Nanobody substitutions against a bacterial ABC transporter domain-containing protein

The site on this bacterial ABC transporter domain-containing protein asks a binder to cover greasy side chains without stranding the polar groups among them. Phenylalanine, tyrosine and isoleucine lie across its helices and loops, mixed with lysines, a glutamate and stretches of backbone that need hydrogen-bond partners once water is displaced. All structures and binding effects described here are computed, and none has been measured in a laboratory.

Target sequence: MIEVNDLHKSFGKVKVLNGIHLEYHPGKIYGLVGENGAGKTTLFNCIMGIYDYTGSITKSKTLKTGYLSASSFFYSQITGLEHLEFCMKAKGLPVNTPTIQHLNEIFQLPLDRYAAEYSTGMKKKLGFMALLLQDNDVFILDEPFNGVDLKGCILMKRLIRQLKAKEKTVIISSHLIASLREICDIIHYLNEGVIYKEYHEETTEEIEEDILCNTKS

Starting nanobody: QVQLVESGGGLVQAGGSLRLSCAASGFTFRIGVTGWYRQAPGKQRELVAAIASNGYIFYADFVKGRFTISRGNAKNTVYLQMNSLSVEDTAVYYCATAANPMLFFREHDYWGQGTQVTVSS

Here is the predicted structure of the unmutated complex.
Amino acid sequence: MIEVNDLHKSFGKVKVLNGIHLEYHPGKIYGLVGENGAGKTTLFNCIMGIYDYTGSITKSKTLKTGYLSASSFFYSQITGLEHLEFCMKAKGLPVNTPTIQHLNEIFQLPLDRYAAEYSTGMKKKLGFMALLLQDNDVFILDEPFNGVDLKGCILMKRLIRQLKAKEKTVIISSHLIASLREICDIIHYLNEGVIYKEYHEETTEEIEEDILCNTKS
Amino acid sequence: QVQLVESGGGLVQAGGSLRLSCAASGFTFRIGVTGWYRQAPGKQRELVAAIASNGYIFYADFVKGRFTISRGNAKNTVYLQMNSLSVEDTAVYYCATAANPMLFFREHDYWGQGTQVTVSS
């Protein structure tokens, strides 16, 4: 469980998060929808401990959280395999090459090639693969489907549902409601630095109508 | 705000040594990954070495055996000891950090302003 209470974050005079209240529980898939620049990545960076903030974020000290960023850029010539090995070793996990190769039967990535040469979708698959190899309880996925082909999206959604079935917590951001409605149990709309509303059973169309009628863009 | 300040660069003869330092404010090296990149004129930035909060170290193939990355005890400083320098090591060296190891090789890393290392033949 992650509990966020009255979370504020500013960069100089620019207020980005203006009193966030959220709870994330095991065995659920949460959607976070909002415009680009609405504060989704800022919220995730606060939860990950990357940014300072006021208010509180409460979680067990033993809770392992993985984060797949929206960025698809790599600065260096590091192979897909070297990236996976680094991510595991940096978390204190043993590198098990047979396990990586077995998981890669699913993802079909050219692990001996430089990750910087991968397509956007391949880089997202590599990042998701790294999270699966780590021993995470919470999976924060920032725009995970953007730039991923049809088969890759189907595969990732299937694996995300398996994580839910294992009582993991999955948090997925998107600027597209339709992308989230198919897979998420609960959708939060982030607008002007606050959680405007929490949706459960509403269709994509119902959520879109509610946003248009009750908020300004 | 994370701020990183590099020091220790300069001019050195081939075969010589330099020790670079990176001091952080707004971030502690007990979380995530910190390391060094370099950029020669007309080339992309490339990883030199990284050290994770748990002490795991990664070296790029070209620097294995010549450079040593280390972290000061309970301090916000990371070092790069560079030995047996050659002209090919001439570059601006950047300290970089990321709280998430997956971000260290990506655009969301925090960067210092860089320090020039020049190796003369």

Numbering runs sequentially along each chain and follows no antibody scheme. At the start, the binder's CDR2 lies against the target helix bearing Phe86, Lys89 and Ala90, while CDR3 reaches both that helix and the target loop around Phe74 and Tyr75. Each design is made from, and compared with, the best one so far, called the parent.

Met102→Gln, in the binder's CDR3, is favored by the calculation. The methionine rests against target Cys87, Gly127, Ala130 and Leu131, whereas the glutamine keeps only Leu131. Elsewhere, binder Pro101 gains contact with target Lys91, and binder Tyr110 forms a hydrogen bond to the backbone of target Ile50. A polar side chain of similar length may let the loop settle in a way that repays the lost packing. This design becomes the parent.

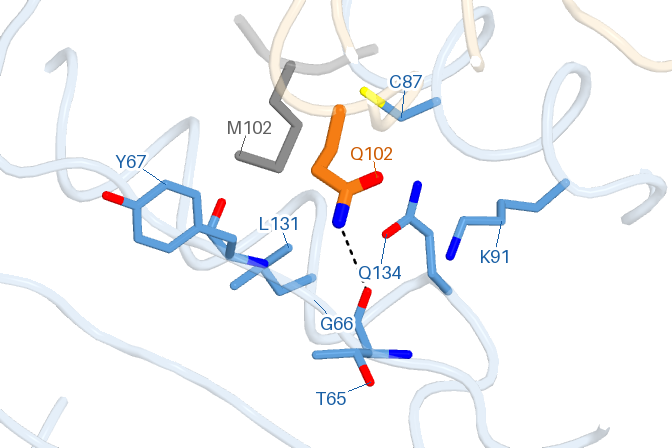
Met102→Gln near target Cys87, Lys91 and Leu131, with the old side chain gray, the new one orange and target residues blue. These views use one predicted model apiece and draw its polar contacts as dashes; the discussion ignores those that don't recur across predictions.

Val33→Tyr in CDR1 together with Asn100→Ser in CDR3 leaves the prediction about level. Tyrosine meets target Phe86 as valine does, and binder position 100 merely shifts from grazing target Met48 and Thr65 to grazing Tyr67. Binder Phe105 loses its packing against target Ile78 and Phe86, and the hydrogen bond from binder Tyr110 disappears. The contacts do not show what offsets these losses. The parent is kept.

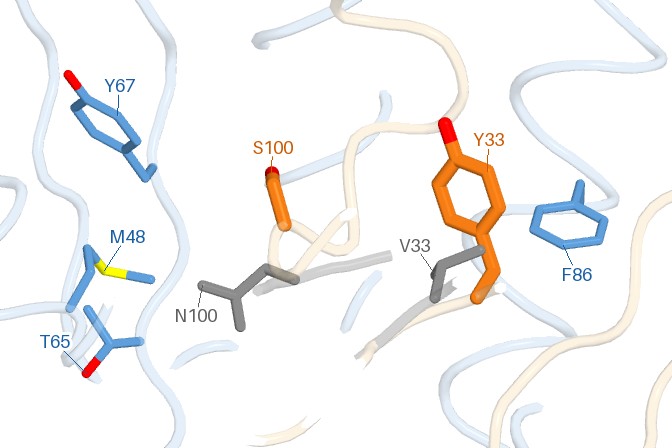
Val33→Tyr and Asn100→Ser with target Met48, Thr65, Tyr67 and Phe86.

Ala52→Met, in CDR2, is strongly disfavored. The alanine's methyl group sits against target Ala90. Methionine reaches target Phe86 as well, but binder Asn54 loses its packing with target Ala90, and binder Pro101 parts from target Lys91. The longer side chain probably props its neighbors away from the helix.

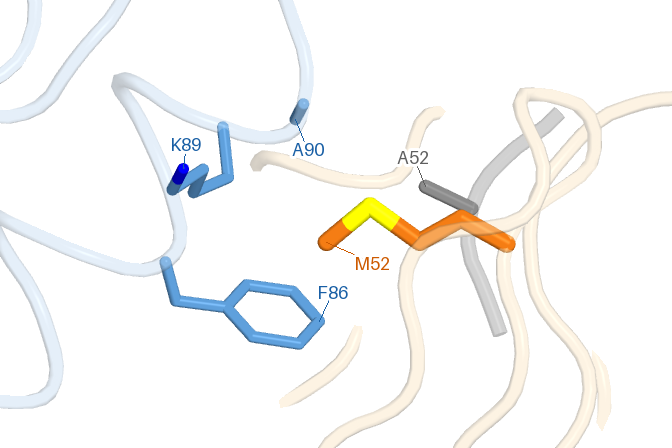
Ala52→Met beside target Phe86, Lys89 and Ala90.

With Asn54→Tyr, also in CDR2, the design is disfavored. The asparagine touches target Ala90 and hydrogen-bonds to the backbone of Lys89 and Ala90, near the end of the helix, where carbonyl groups typically lack partners. Tyrosine lies against target Lys91 and Gly92 instead, and this packing apparently cannot replace those bonds.

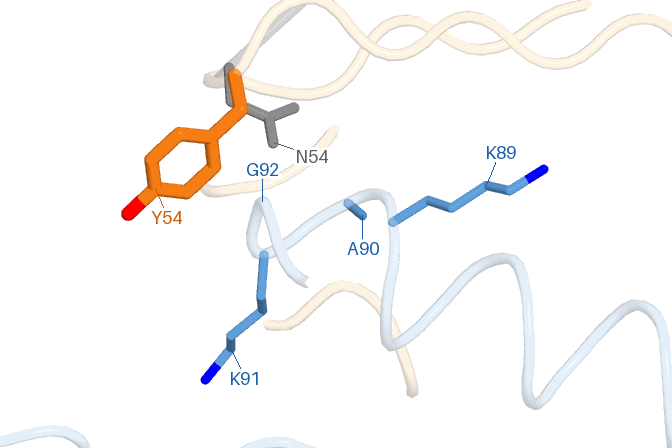
Asn54→Tyr with target Lys89, Ala90, Lys91 and Gly92.

Asn54→Asp is heavily disfavored by the calculation, which finds no reliable placement for the nanobody. Aspartate has nearly the shape of asparagine, but its carboxylate cannot donate hydrogen bonds to the backbone of target Lys89 and Ala90. A negative charge facing those carbonyl oxygens is a plausible cause, though there are no dependable new contacts to confirm it.

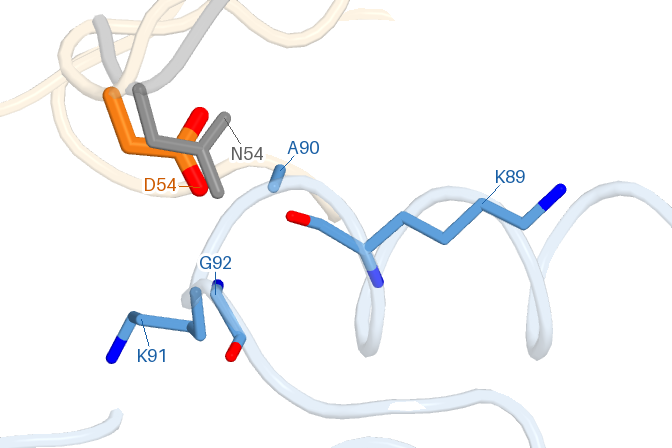
Asn54→Asp near target Lys89 through Gly92.

Pairing Phe29→Leu in CDR1 with Glu107→Gly in CDR3 gives a disfavored design. The phenylalanine leans on target Gly49, while leucine finds no lasting contact. The glutamate hydrogen-bonds to target Ser69 and Ser71, while glycine only brushes Phe73 and Tyr75. Binder Tyr110 also loses its bond to the backbone of target Ile50. Because the substitutions come together, neither can be assigned the cost.

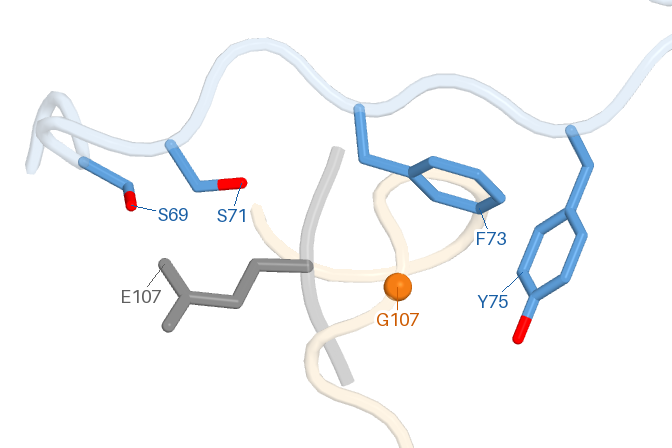
Glu107→Gly with target Ser69, Ser71, Phe73 and Tyr75.

Phe58→Tyr, in CDR2, is neither favored nor disfavored. Both rings lie against target Phe86, and the accompanying contact moves from target Glu82 to Ile78. The aromatic packing survives, and the added hydroxyl seems to be tolerated without contributing. The parent retains phenylalanine.

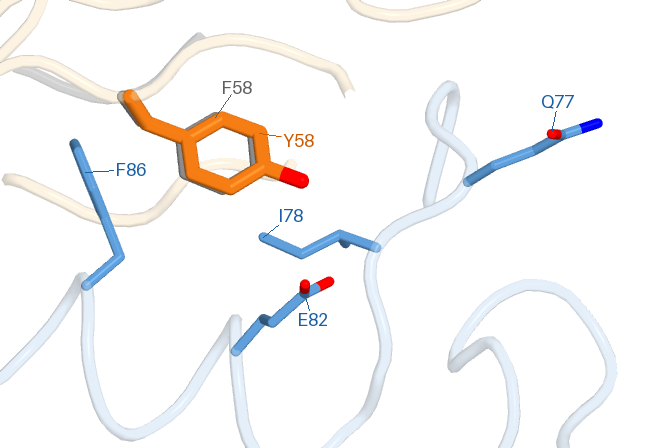
Phe58→Tyr among target Gln77, Ile78, Glu82 and Phe86.

When CDR2 carries Tyr56→Arg, the calculation strongly disfavors the design. In the parent, the tyrosine is stacked against target Phe86 and Lys89; with arginine, no trustworthy bound arrangement emerges. Placing a long, positively charged side chain beside that lysine may add repulsion while giving up the packing.

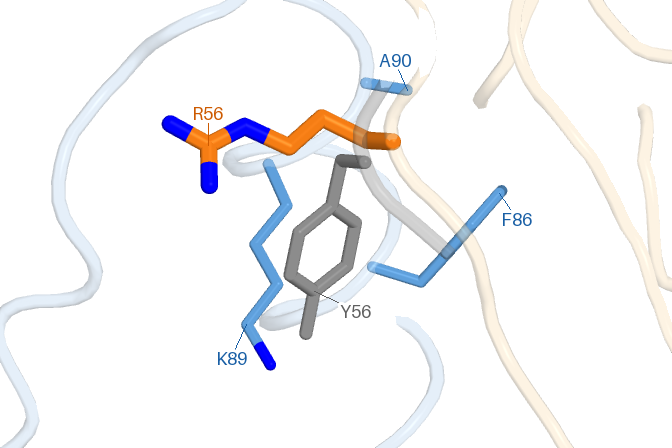
Tyr56→Arg beside target Phe86, Lys89 and Ala90.

Arg106→Phe, in CDR3, makes little difference to predicted binding. The arginine contacts target His83, whereas phenylalanine only skims target Tyr75. This suggests that neither the charge nor that contact is essential in this parent. The substitution is not carried forward.

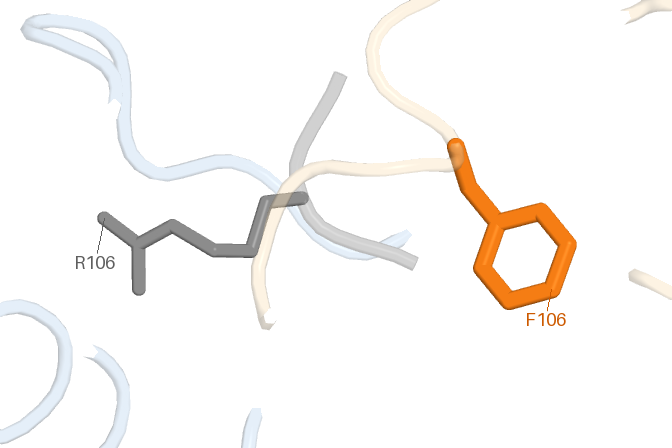
Arg106→Phe, with the old binder laid onto the new pose and no target residue near enough to draw.

The CDR3 pair Glu107→Arg and His108→Phe comes out about even with the parent. Binder position 107 exchanges its hydrogen bonds to target Ser69 and Ser71 for bonding to target Asn45. The phenylalanine settles against target Tyr75, where the histidine has no stable partner. Gains and losses may cancel, or this stretch may simply be permissive. Neither substitution is kept.

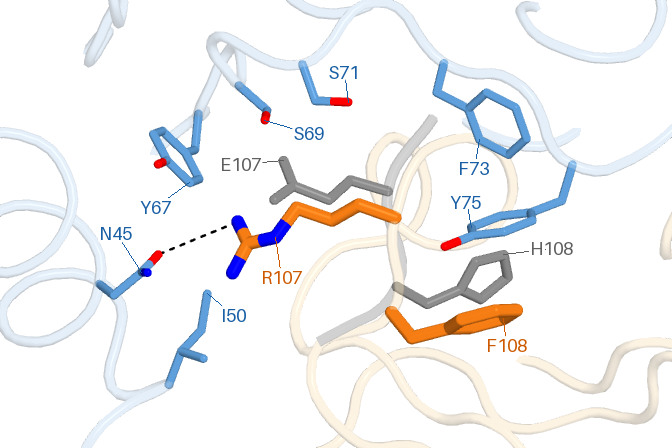
Glu107→Arg and His108→Phe with target Asn45, Ser69, Ser71 and Tyr75.

Back in CDR2, Asn54→Gln is disfavored by a wide margin. Glutamine offers the same amide one methylene farther out, yet it rests on target Lys91 and makes no bonds to the backbone of Lys89 and Ala90. Binder Gln102 also shifts, leaving target Leu131 to touch Cys87 and bond to the backbone of Gly127. The amide at position 54 appears useful only at asparagine's reach.

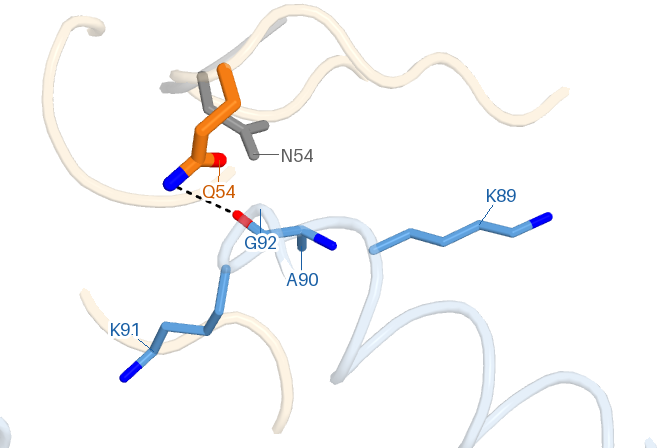
Asn54→Gln alongside target Lys89, Ala90 and Lys91.

For Asn54→Leu, the calculation favors the parent. Leucine is close to asparagine in size but has no polar group, so the backbone bonds give way to packing against target Lys91, while binder Gln102 picks up target Gly127. Every replacement with a reliable model loses the same bonds, which points to them as the reason asparagine is preferred. The contacts do not explain why leucine and tyrosine cost less than glutamine.

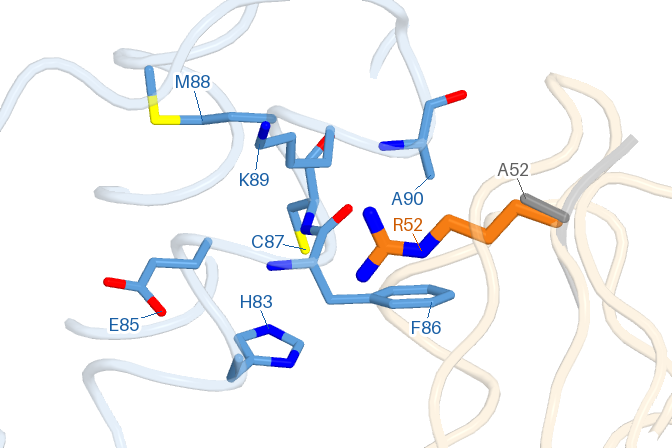
Ala52→Arg laid onto the earlier design's pose, with target His83, Phe86, Lys89 and Ala90.

Ala52→Arg, the CDR2 design that comes between Asn54→Gln and Asn54→Leu in the series, is sharply disfavored. The alanine's close fit against target Ala90 is gone, and the model cannot place the binder with confidence. As with methionine, lack of room is the likely problem, perhaps compounded by a positive charge near target Lys89. The parent keeps both Ala52 and Asn54.

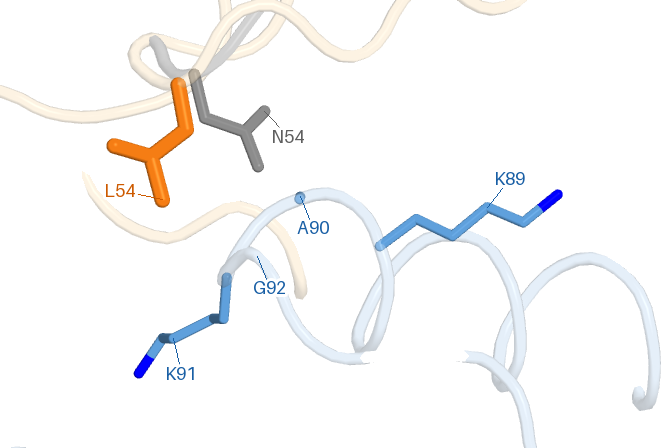
Asn54→Leu with target Lys89, Ala90, Lys91 and Gly92.

Tyr56→Thr, in CDR2, is favored by the calculation. Threonine preserves the tyrosine's contacts with target Phe86 and Lys89 and adds a hydrogen bond to the backbone of Lys89. Its short, branched side chain seems to suit this spot by offering a methyl group for packing and a hydroxyl close to the helix. This design, which also carries Gln102, becomes the parent.

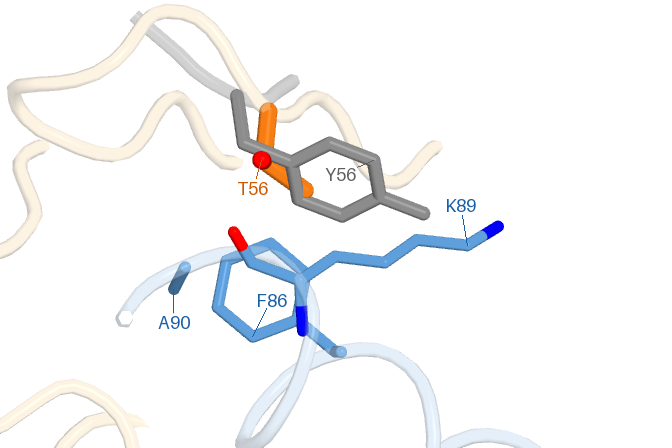
Tyr56→Thr next to target Phe86, Lys89 and Ala90.

At the same position, Thr56→Ser is disfavored. Serine still touches target Lys89 and bonds to its backbone, but no longer reaches Phe86. Binder Glu107 also loses contact with target Phe73. Since the side chains differ only by a methyl group, threonine's advantage probably depends on packing as well as hydrogen bonding. Threonine stays.

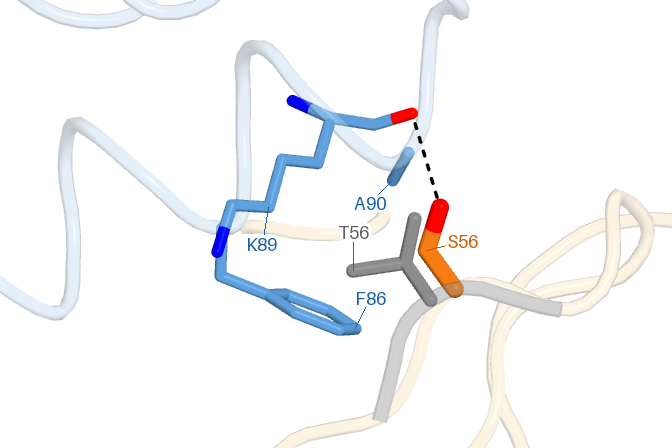
Thr56→Ser with target Phe86, Lys89 and Ala90.

Combining Glu107→Gly and Asp109→Gly in CDR3 yields a design the calculation favors. The glutamate's bond to target Ser71 and packing with Phe73 dwindle to a glancing contact with Tyr75, and position 109 lets go of target Ile50. Binder Pro101 loses target Ala90 and Lys91, and binder Gln102 loses target Leu131. In return, the binder's framework Leu47 forms a backbone-to-backbone hydrogen bond with target Ser76 and meets Ile78, while binder Ala50 meets target Phe86. A more flexible, less acidic loop may let the framework sit closer, although neither substitution is tested alone. Both are carried forward.

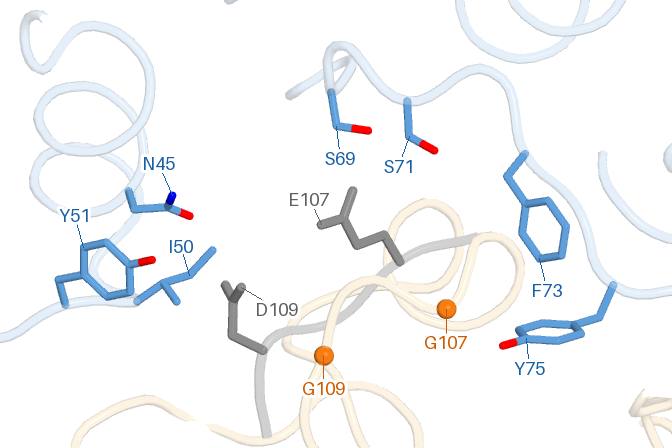
Glu107→Gly and Asp109→Gly with target Ile50, Ser71, Phe73 and Tyr75.

The best design overall combines Tyr56→Thr, Met102→Gln, Glu107→Gly and Asp109→Gly. It is strongly favored over the starting nanobody, and its interface is predicted with confidence.

Final nanobody: QVQLVESGGGLVQAGGSLRLSCAASGFTFRIGVTGWYRQAPGKQRELVAAIASNGTIFYADFVKGRFTISRGNAKNTVYLQMNSLSVEDTAVYYCATAANPQLFFRGHGYWGQGTQVTVSS

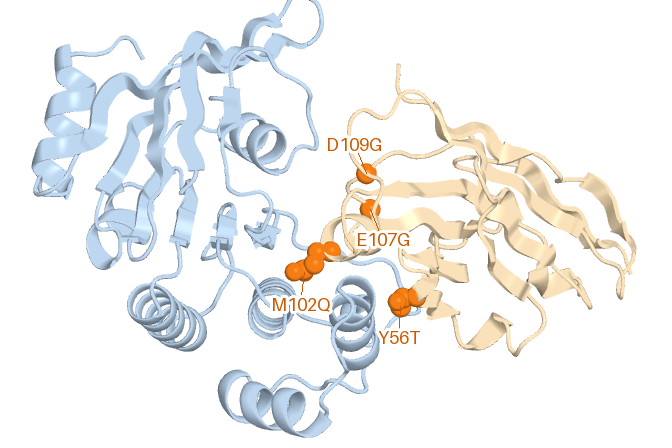
The whole final complex, with the target pale blue, the binder pale orange and side chains that differ from the start as orange spheres.

The predictions favor a binder that surrounds target Phe86 with nonpolar surface and bonds to the nearby backbone. In the final model, binder Val33, Ala50, Ala52, Thr56, Phe58, Pro101 and Phe105 all meet that ring. Binder Phe105 and Leu47 pair with the backbone of target Tyr75 and Ser76, and framework Tyr37, Arg45 and Trp111 cover the side chain of target Tyr75.

The tightest computed preferences lie in the binder's CDR2: a small alanine at 52, asparagine's short amide at 54, and threonine's methyl and hydroxyl at 56, with either phenylalanine or tyrosine at 58. In CDR3, the predictions favor glutamine over methionine at 102 and glycines together at 107 and 109. They argue against long side chains at 52, any of the tested replacements for Asn54, arginine or serine at 56, and leucine at 29 combined with glycine at 107.